# Fitting a helical minibinder to an aromatic patch with an acidic edge

How do you bind a surface that is oily and charged at once? Aromatic rings favor a close cover of nonpolar side chains, while carboxylates resist being taken out of water unless they get a polar partner in return. Our site, on the cysteine-rich CPCC domain-containing protein from Moraxellaceae, puts the two side by side, and a 69-residue minibinder has to accommodate both. All structures and binding effects here are model predictions, and experiments might show something different.

The target sequence: MHNNMLHTCRICGYFDETIFPWGDDGKTPTFEICPCCNVEFGYEDIQISSIVKYREKWMNSEKFNSSEKYLKQLDNISSQYFM

The starting binder: SEIEGDERELAALEREEAGLHAKLMPLFNKIQNEGAKPDVMAEFKRHLREMREVRKKMDAVKARLAARQ

Target loops supply W22, T28, P29, T30, G42, Y43 and I46, and target strands supply F31, E32, I33 and E40. Each mutant carries one substitution in the binder and is compared with the parent sequence, meaning the best design so far. The first parent is the starting binder, which the model cannot place on the target with confidence.

## Charged side chains and the target's strands

Q: E17->K reverses a charge on the binder's first helix, where the old glutamate has no reliable contacts to describe. How does this mutant fare against the parent sequence?

A: It fares far better in the prediction and becomes the new parent. The binder now has a defined pose, with K17 forming a salt bridge to target E32. The likely reason is that an attraction replaces a repulsion between two glutamates.

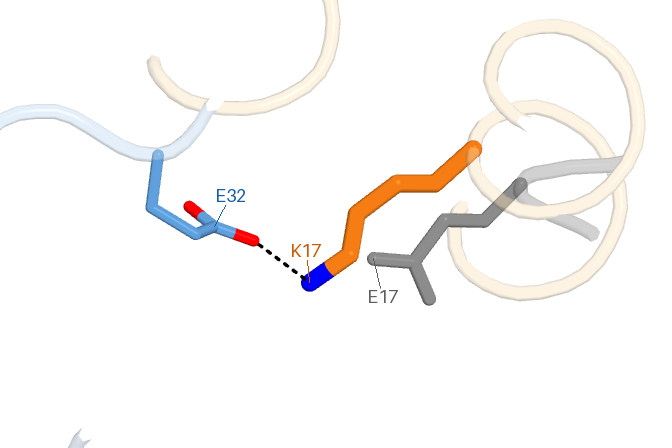
E17->K beside target E32, with the old side chain in gray, the new one in orange and target residues in blue. Here and below, any dashes link polar atoms that lie close in one sampled model; a bond that most other predictions lack is treated as absent in the text.

Q: R55, on the binder's second helix, hydrogen bonds to the backbone of target F31, lies against E32 and I33, and forms salt bridges with E32 and E40. Should we expect R55->V to keep, gain or lose binding?

A: It is likely to lose a great deal, so R55 stays. The mutant has no dependable placement on the target. Valine is short, branches close to the backbone and is a poor helix former, so it may be unable to cover the surface that arginine reaches.

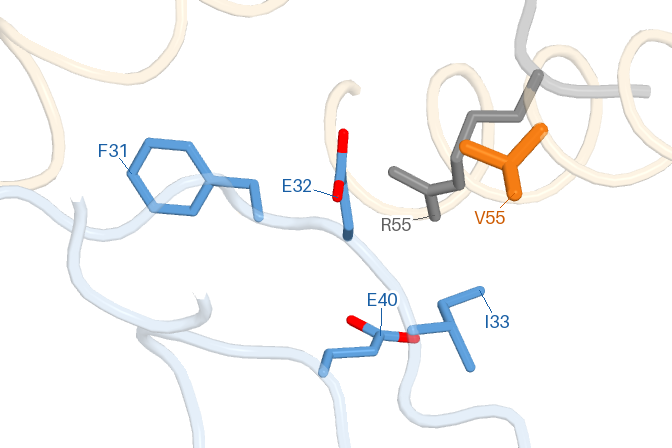
R55->V with target F31, E32, I33 and E40.

Q: One helical turn away, binder R52 makes a salt bridge with target E40. What is the impact of R52->Y on binding?

A: Strongly negative, most likely, and the parent is unchanged. The model no longer settles on a bound arrangement. Tyrosine cannot supply the positive charge, and its rigid ring may fit badly where a flexible chain sits.

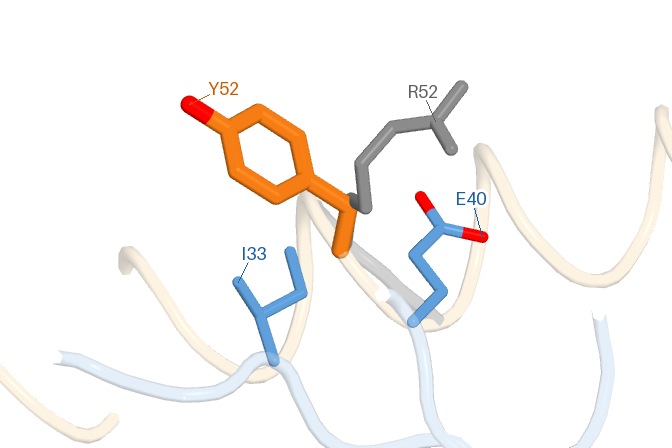
R52->Y with target I33 and E40.

## Facing the target's loops

Q: Binder F28, on the first helix, nestles among target W22, P29, F31, G42 and I46. Does F28->T do anything to binding?

A: Yes, it is predicted to weaken it sharply, so F28 is retained. No convincing pose emerges. A small, partly polar threonine probably leaves bare much of the nonpolar surface that the ring covers.

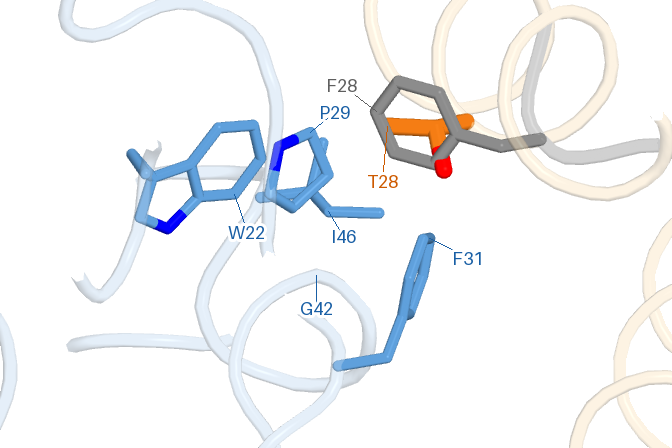
F28->T among target W22, P29, F31, G42 and I46.

Q: Binder K45, on the second helix, rests against target Y43. Is the K45->E mutant a stronger or weaker binder than the parent sequence?

A: Stronger, by prediction, and E45 joins K17 in the parent. The glutamate still touches Y43 and adds a hydrogen bond to it. That bond may help, but so may simply removing a lysine from a helix already rich in positive charge.

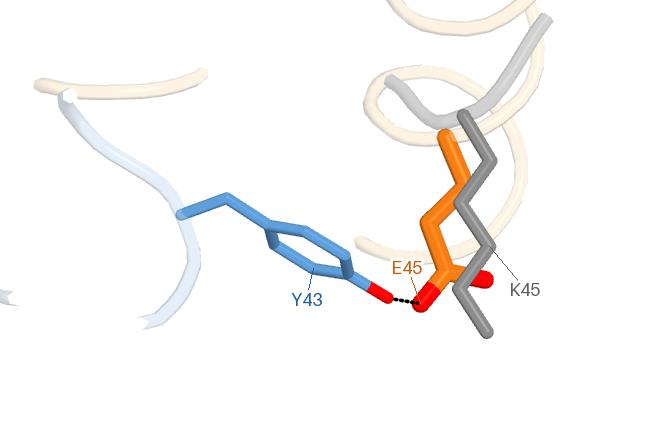
K45->E next to target Y43.

## Over target E32 and I33

Q: In this parent, binder R55 still lies against target E32 and I33 and hydrogen bonds to the F31 backbone, but shows no salt bridges. Would you keep R55->L or drop it?

A: Keep it; predicted binding improves, and the parent now carries E17->K/K45->E/R55->L. Leucine gives up the hydrogen bond but stays in contact with E32 and I33. Nearby, binder K17 now packs against target E32, and binder R52 against target I33. Leucine reaches farther than valine and suits a helix better, which may explain their opposite outcomes, although they are tested in different parents.

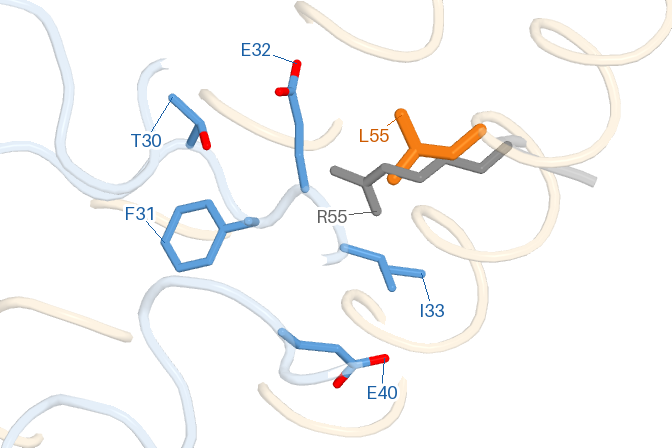
R55->L with target T30, F31, E32, I33 and E40.

## Around target F31 and outside the contact patch

Q: Binder L20, on the first helix, makes no consistent contact with the target. How does L20->V compare with the parent sequence?

A: It fares about equally in the model and is not carried forward. Valine makes no lasting contact either. Binder M51 picks up a contact with target F31, with no evident benefit.

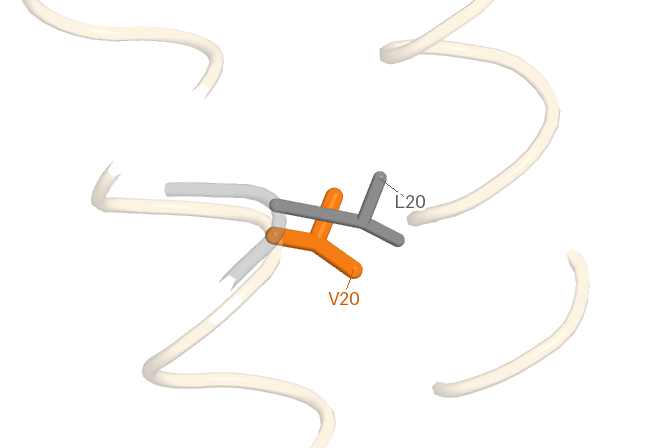
L20->V, with no target residue near enough to draw.

Q: A turn along that helix, binder L24 leans on target F31. Is L24->F expected to keep, gain or lose binding?

A: It is likely to lose heavily, and L24 stays. The new ring still touches F31, as binder M51 now does, but binder M25 loses target P29 and binder L48 loses F31. The extra bulk seems to disturb the fit of its neighbors.

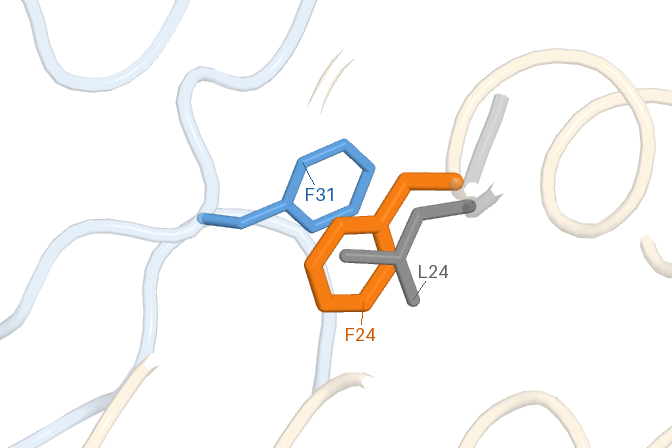
L24->F against target F31.

Q: From the second helix, binder L48 touches both target F31 and Y43. How would you describe the impact of L48->K?

A: Very negative, most likely, so the leucine remains. Lysine leaves both rings to lie against target E40 and form a salt bridge, while binder Q32 loses touch with target I46. A new ion pair apparently cannot repay the loss of nonpolar packing here.

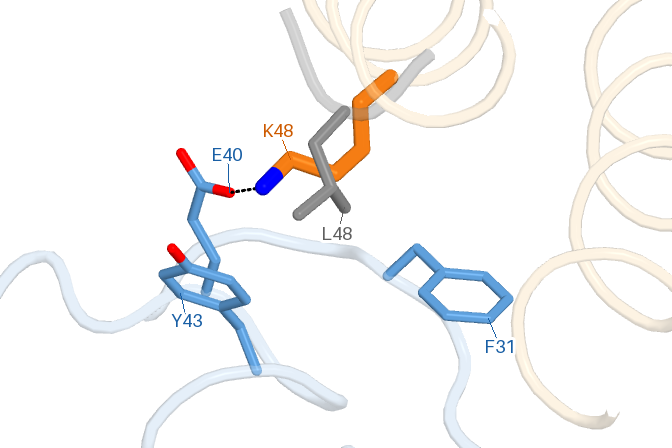
L48->K with target F31, E40 and Y43.

Q: Binder R46 is also on the second helix, but has no steady partner on the target. Does R46->K affect binding at all?

A: Not really; it is predicted to be neutral, and the parent keeps R46. Lysine finds no partner either. Preserving the charge at a position outside the interface probably changes little that the target can sense.

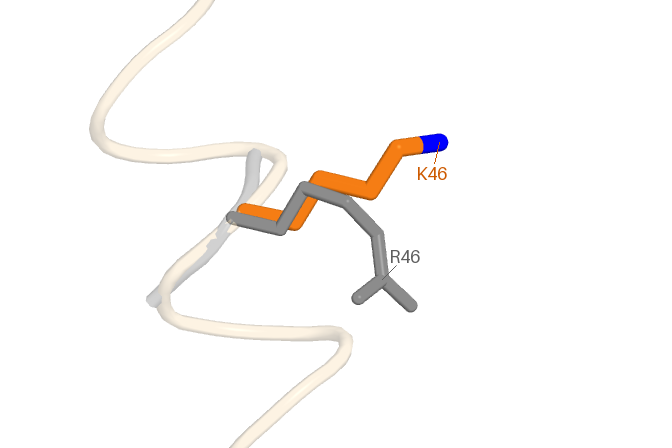
R46->K, with no target residue within drawing distance.

Q: Back on the first helix, binder F28 contacts target W22, P29, F31, G42 and I46. Does F28->Y make a stronger or weaker binder?

A: Neither; it is computed to be about on par, and F28 stays. Tyrosine holds the same contacts except for G42, and binder M51 comes to touch target F31. Set beside the threonine result, this suggests that the ring is what matters and that an added hydroxyl can be accommodated.

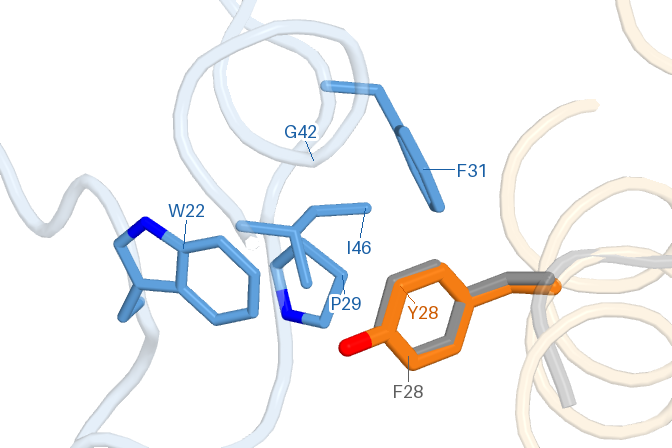
F28->Y among target W22, P29, F31, G42 and I46.

Q: Binder F44, on the second helix, sits against the rings of target F31 and Y43. Is F44->L one to keep or to drop?

A: Drop it; modelled binding suffers badly, and the binder can no longer be placed reliably. Leucine is hydrophobic too, so the position probably needs the reach or flat face of phenylalanine as well as its oiliness.

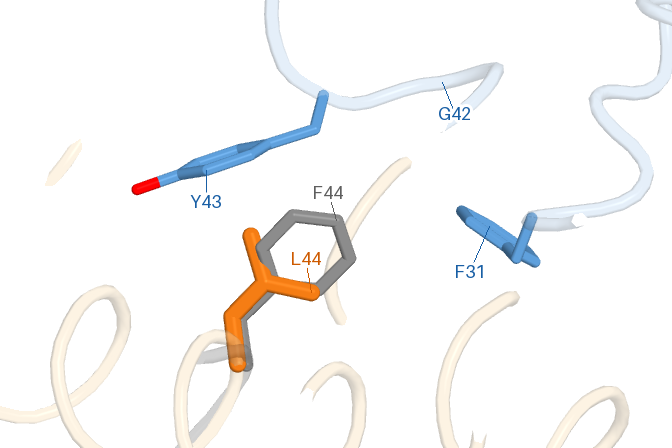
F44->L, with the mutant laid onto the parent's pose, near target F31, G42 and Y43.

Q: Binder I3 lies near the start of the first helix, without any stable target contact. How does I3->S fare?

A: About equally, the model suggests, and it is not adopted. Serine also stays clear of the target. Binder Q32 loses its contact with target I46, a distant change that the local contacts do not explain.

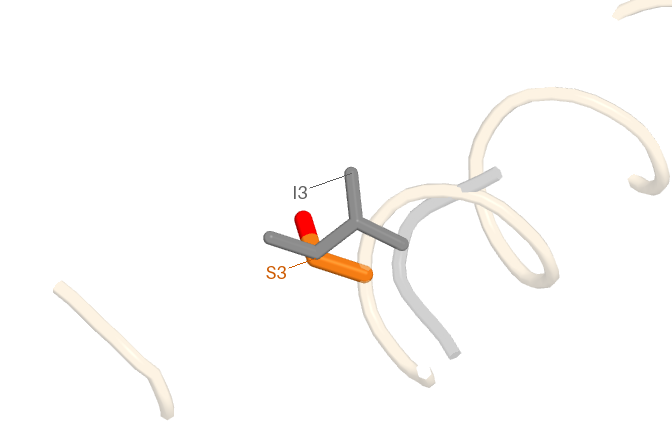
I3->S, with no target residue close enough to show.

## The second helix, opposite target E40 and Y43

Q: F44->S puts a small polar side chain in place of the binder ring that meets target F31 and Y43. Should binding hold, rise or fall?

A: It is likely to fall a long way, so F44 stays. The binder adopts a different pose, in which serine has no consistent target contact. Together with the leucine result, this suggests that the ring helps set how the binder docks.

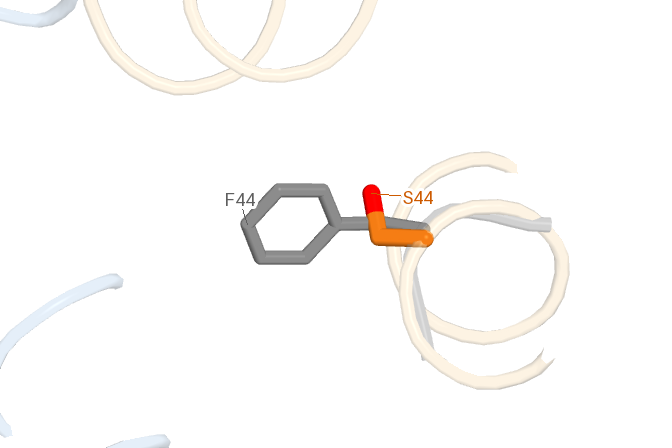
F44->S, with the parent binder laid onto the new pose and no target residue close enough to draw.

Q: Binder R52 now lies along target I33 as well as pairing with E40. What impact does R52->L have?

A: Negative, most likely, and the arginine is retained. Leucine preserves the I33 contact but cannot form the salt bridge, which probably accounts for the loss. The same exchange is favored at binder position 55, where the arginine being replaced has no salt bridge to give up.

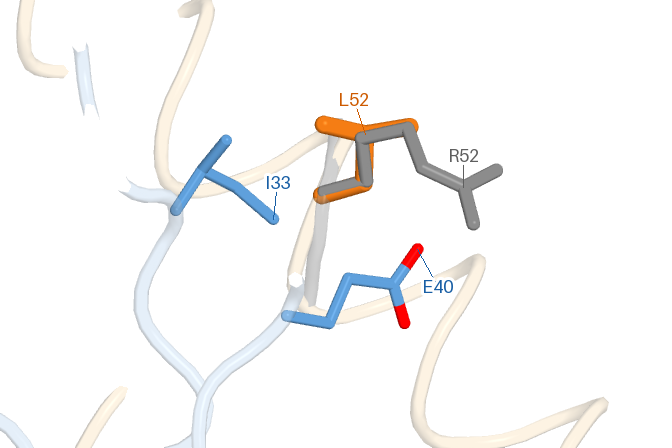
R52->L with target I33 and E40.

Q: Binder E45 touches target Y43 and hydrogen bonds to it. Does E45->M do anything to binding?

A: Not really; the prediction is neutral, and E45 remains. Methionine rests on Y43 without the hydrogen bond, so that bond looks dispensable. The earlier gain from K45->E may therefore owe more to losing lysine than to acquiring glutamate.

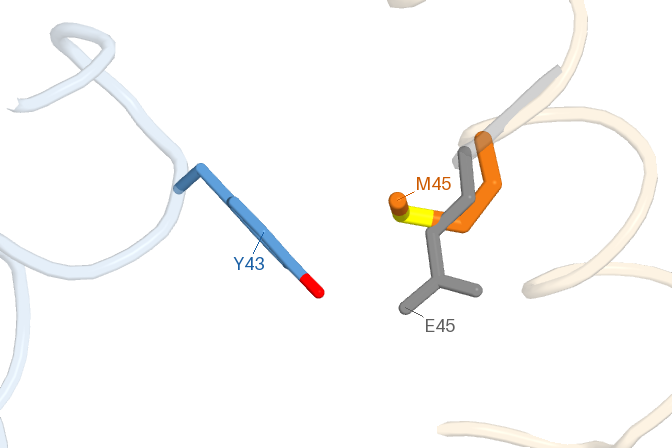
E45->M next to target Y43.

Q: L48->H puts an imidazole ring where the binder's leucine contacts target F31 and Y43. Is this mutant stronger or weaker than the parent sequence?

A: Much weaker, by prediction, and it is set aside. Histidine keeps Y43 and both touches and hydrogen bonds to target E40, but it loses F31. As with lysine, a polar side chain turns to the acid and leaves F31, which appears to be a poor trade.

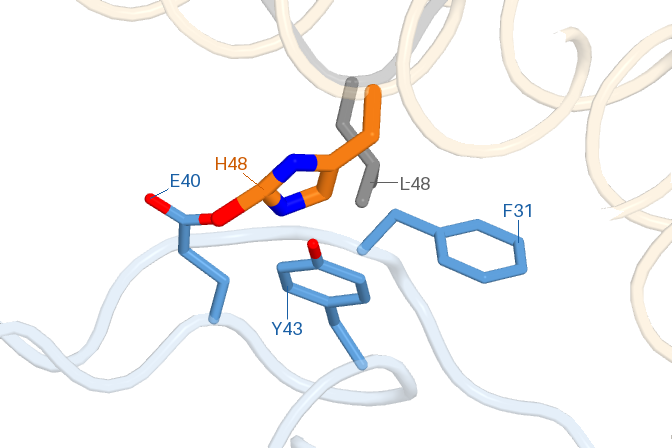
L48->H with target F31, E40 and Y43.

## The first helix, opposite target P29 to F31

Q: Binder H21 hydrogen bonds to the backbone of target P29 and sits against T30 and F31. Would you keep H21->M or drop it?

A: Drop it; predicted binding suffers. Methionine retains only the F31 contact, and binder K17 no longer packs against target E32. Histidine probably suits this spot because one compact ring can both cover surface and satisfy a backbone polar group.

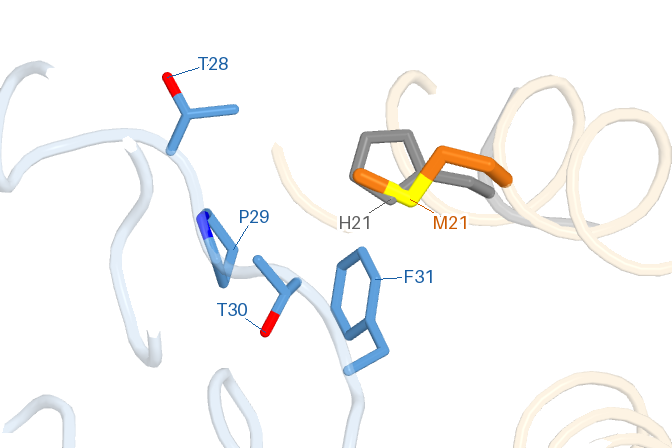
H21->M with target T28, P29, T30 and F31.

Q: L24->Y places a phenol where the binder's leucine meets target F31. How does it fare against the parent sequence?

A: Far worse in the model, which finds no trustworthy pose, so L24 stays. Both aromatic replacements at this position do badly, pointing to a space that fits leucine and has little room for a ring.

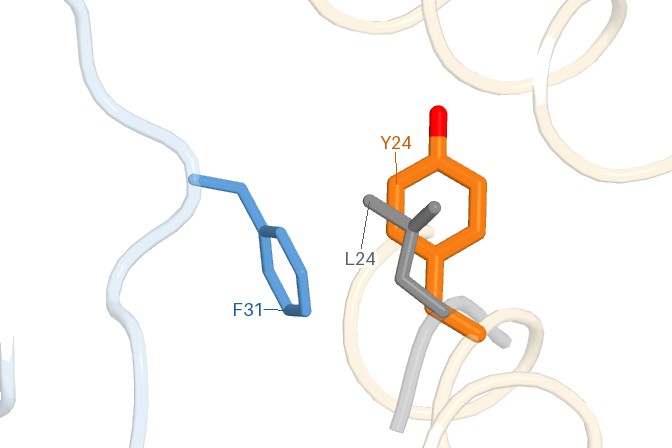
L24->Y, with the mutant laid onto the parent's pose, beside target F31.

## The whole interface

The best design in the series is E17->K/K45->E/R55->L. It ranks far above the starting binder, and its interface is predicted with confidence.

Its sequence: SEIEGDERELAALEREKAGLHAKLMPLFNKIQNEGAKPDVMAEFERHLREMREVLKKMDAVKARLAARQ

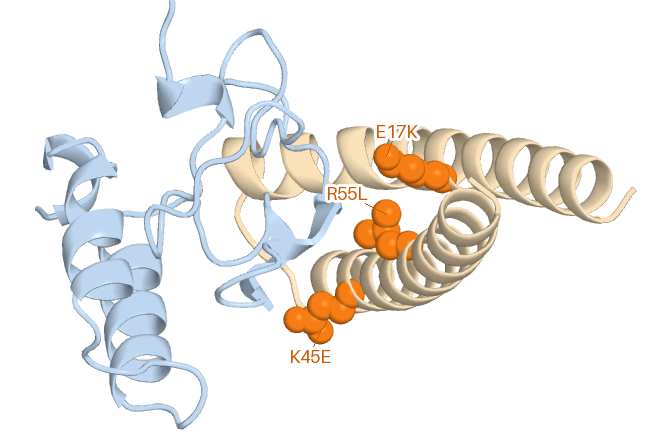
The final complex, with the target in pale blue, the binder in pale orange and the side chains that differ from the start as orange spheres.

What does this target want from a binder? The predictions favor a closely fitted nonpolar cover around target F31 and Y43. That means an aromatic ring at binder position 28, where phenylalanine and tyrosine do about equally well, phenylalanine at 44, and leucines at 24 and 48. Binder M25 and Q32 also touch the target, but no mutant tests them.

Around that core, the predictions favor lysine at binder position 17 for target E32, arginine at 52 for target E40, and histidine at 21 for the backbone of target P29. Leucine is the best residue tried at binder position 55, and position 45 takes glutamate or methionine in place of the starting lysine. Binder positions 3, 20 and 46 tolerate the one substitution tried at each.

The choices the predictions advise against in the binder are glutamate at 17, methionine at 21, aromatic bulk at 24, smaller side chains at 28 or 44, uncharged ones at 52, and valine at 55. They also disfavor polar residues at 48, even when these gain a salt bridge or hydrogen bond. At this site, polar partners seem to pay off when they leave the packing around target F31 intact.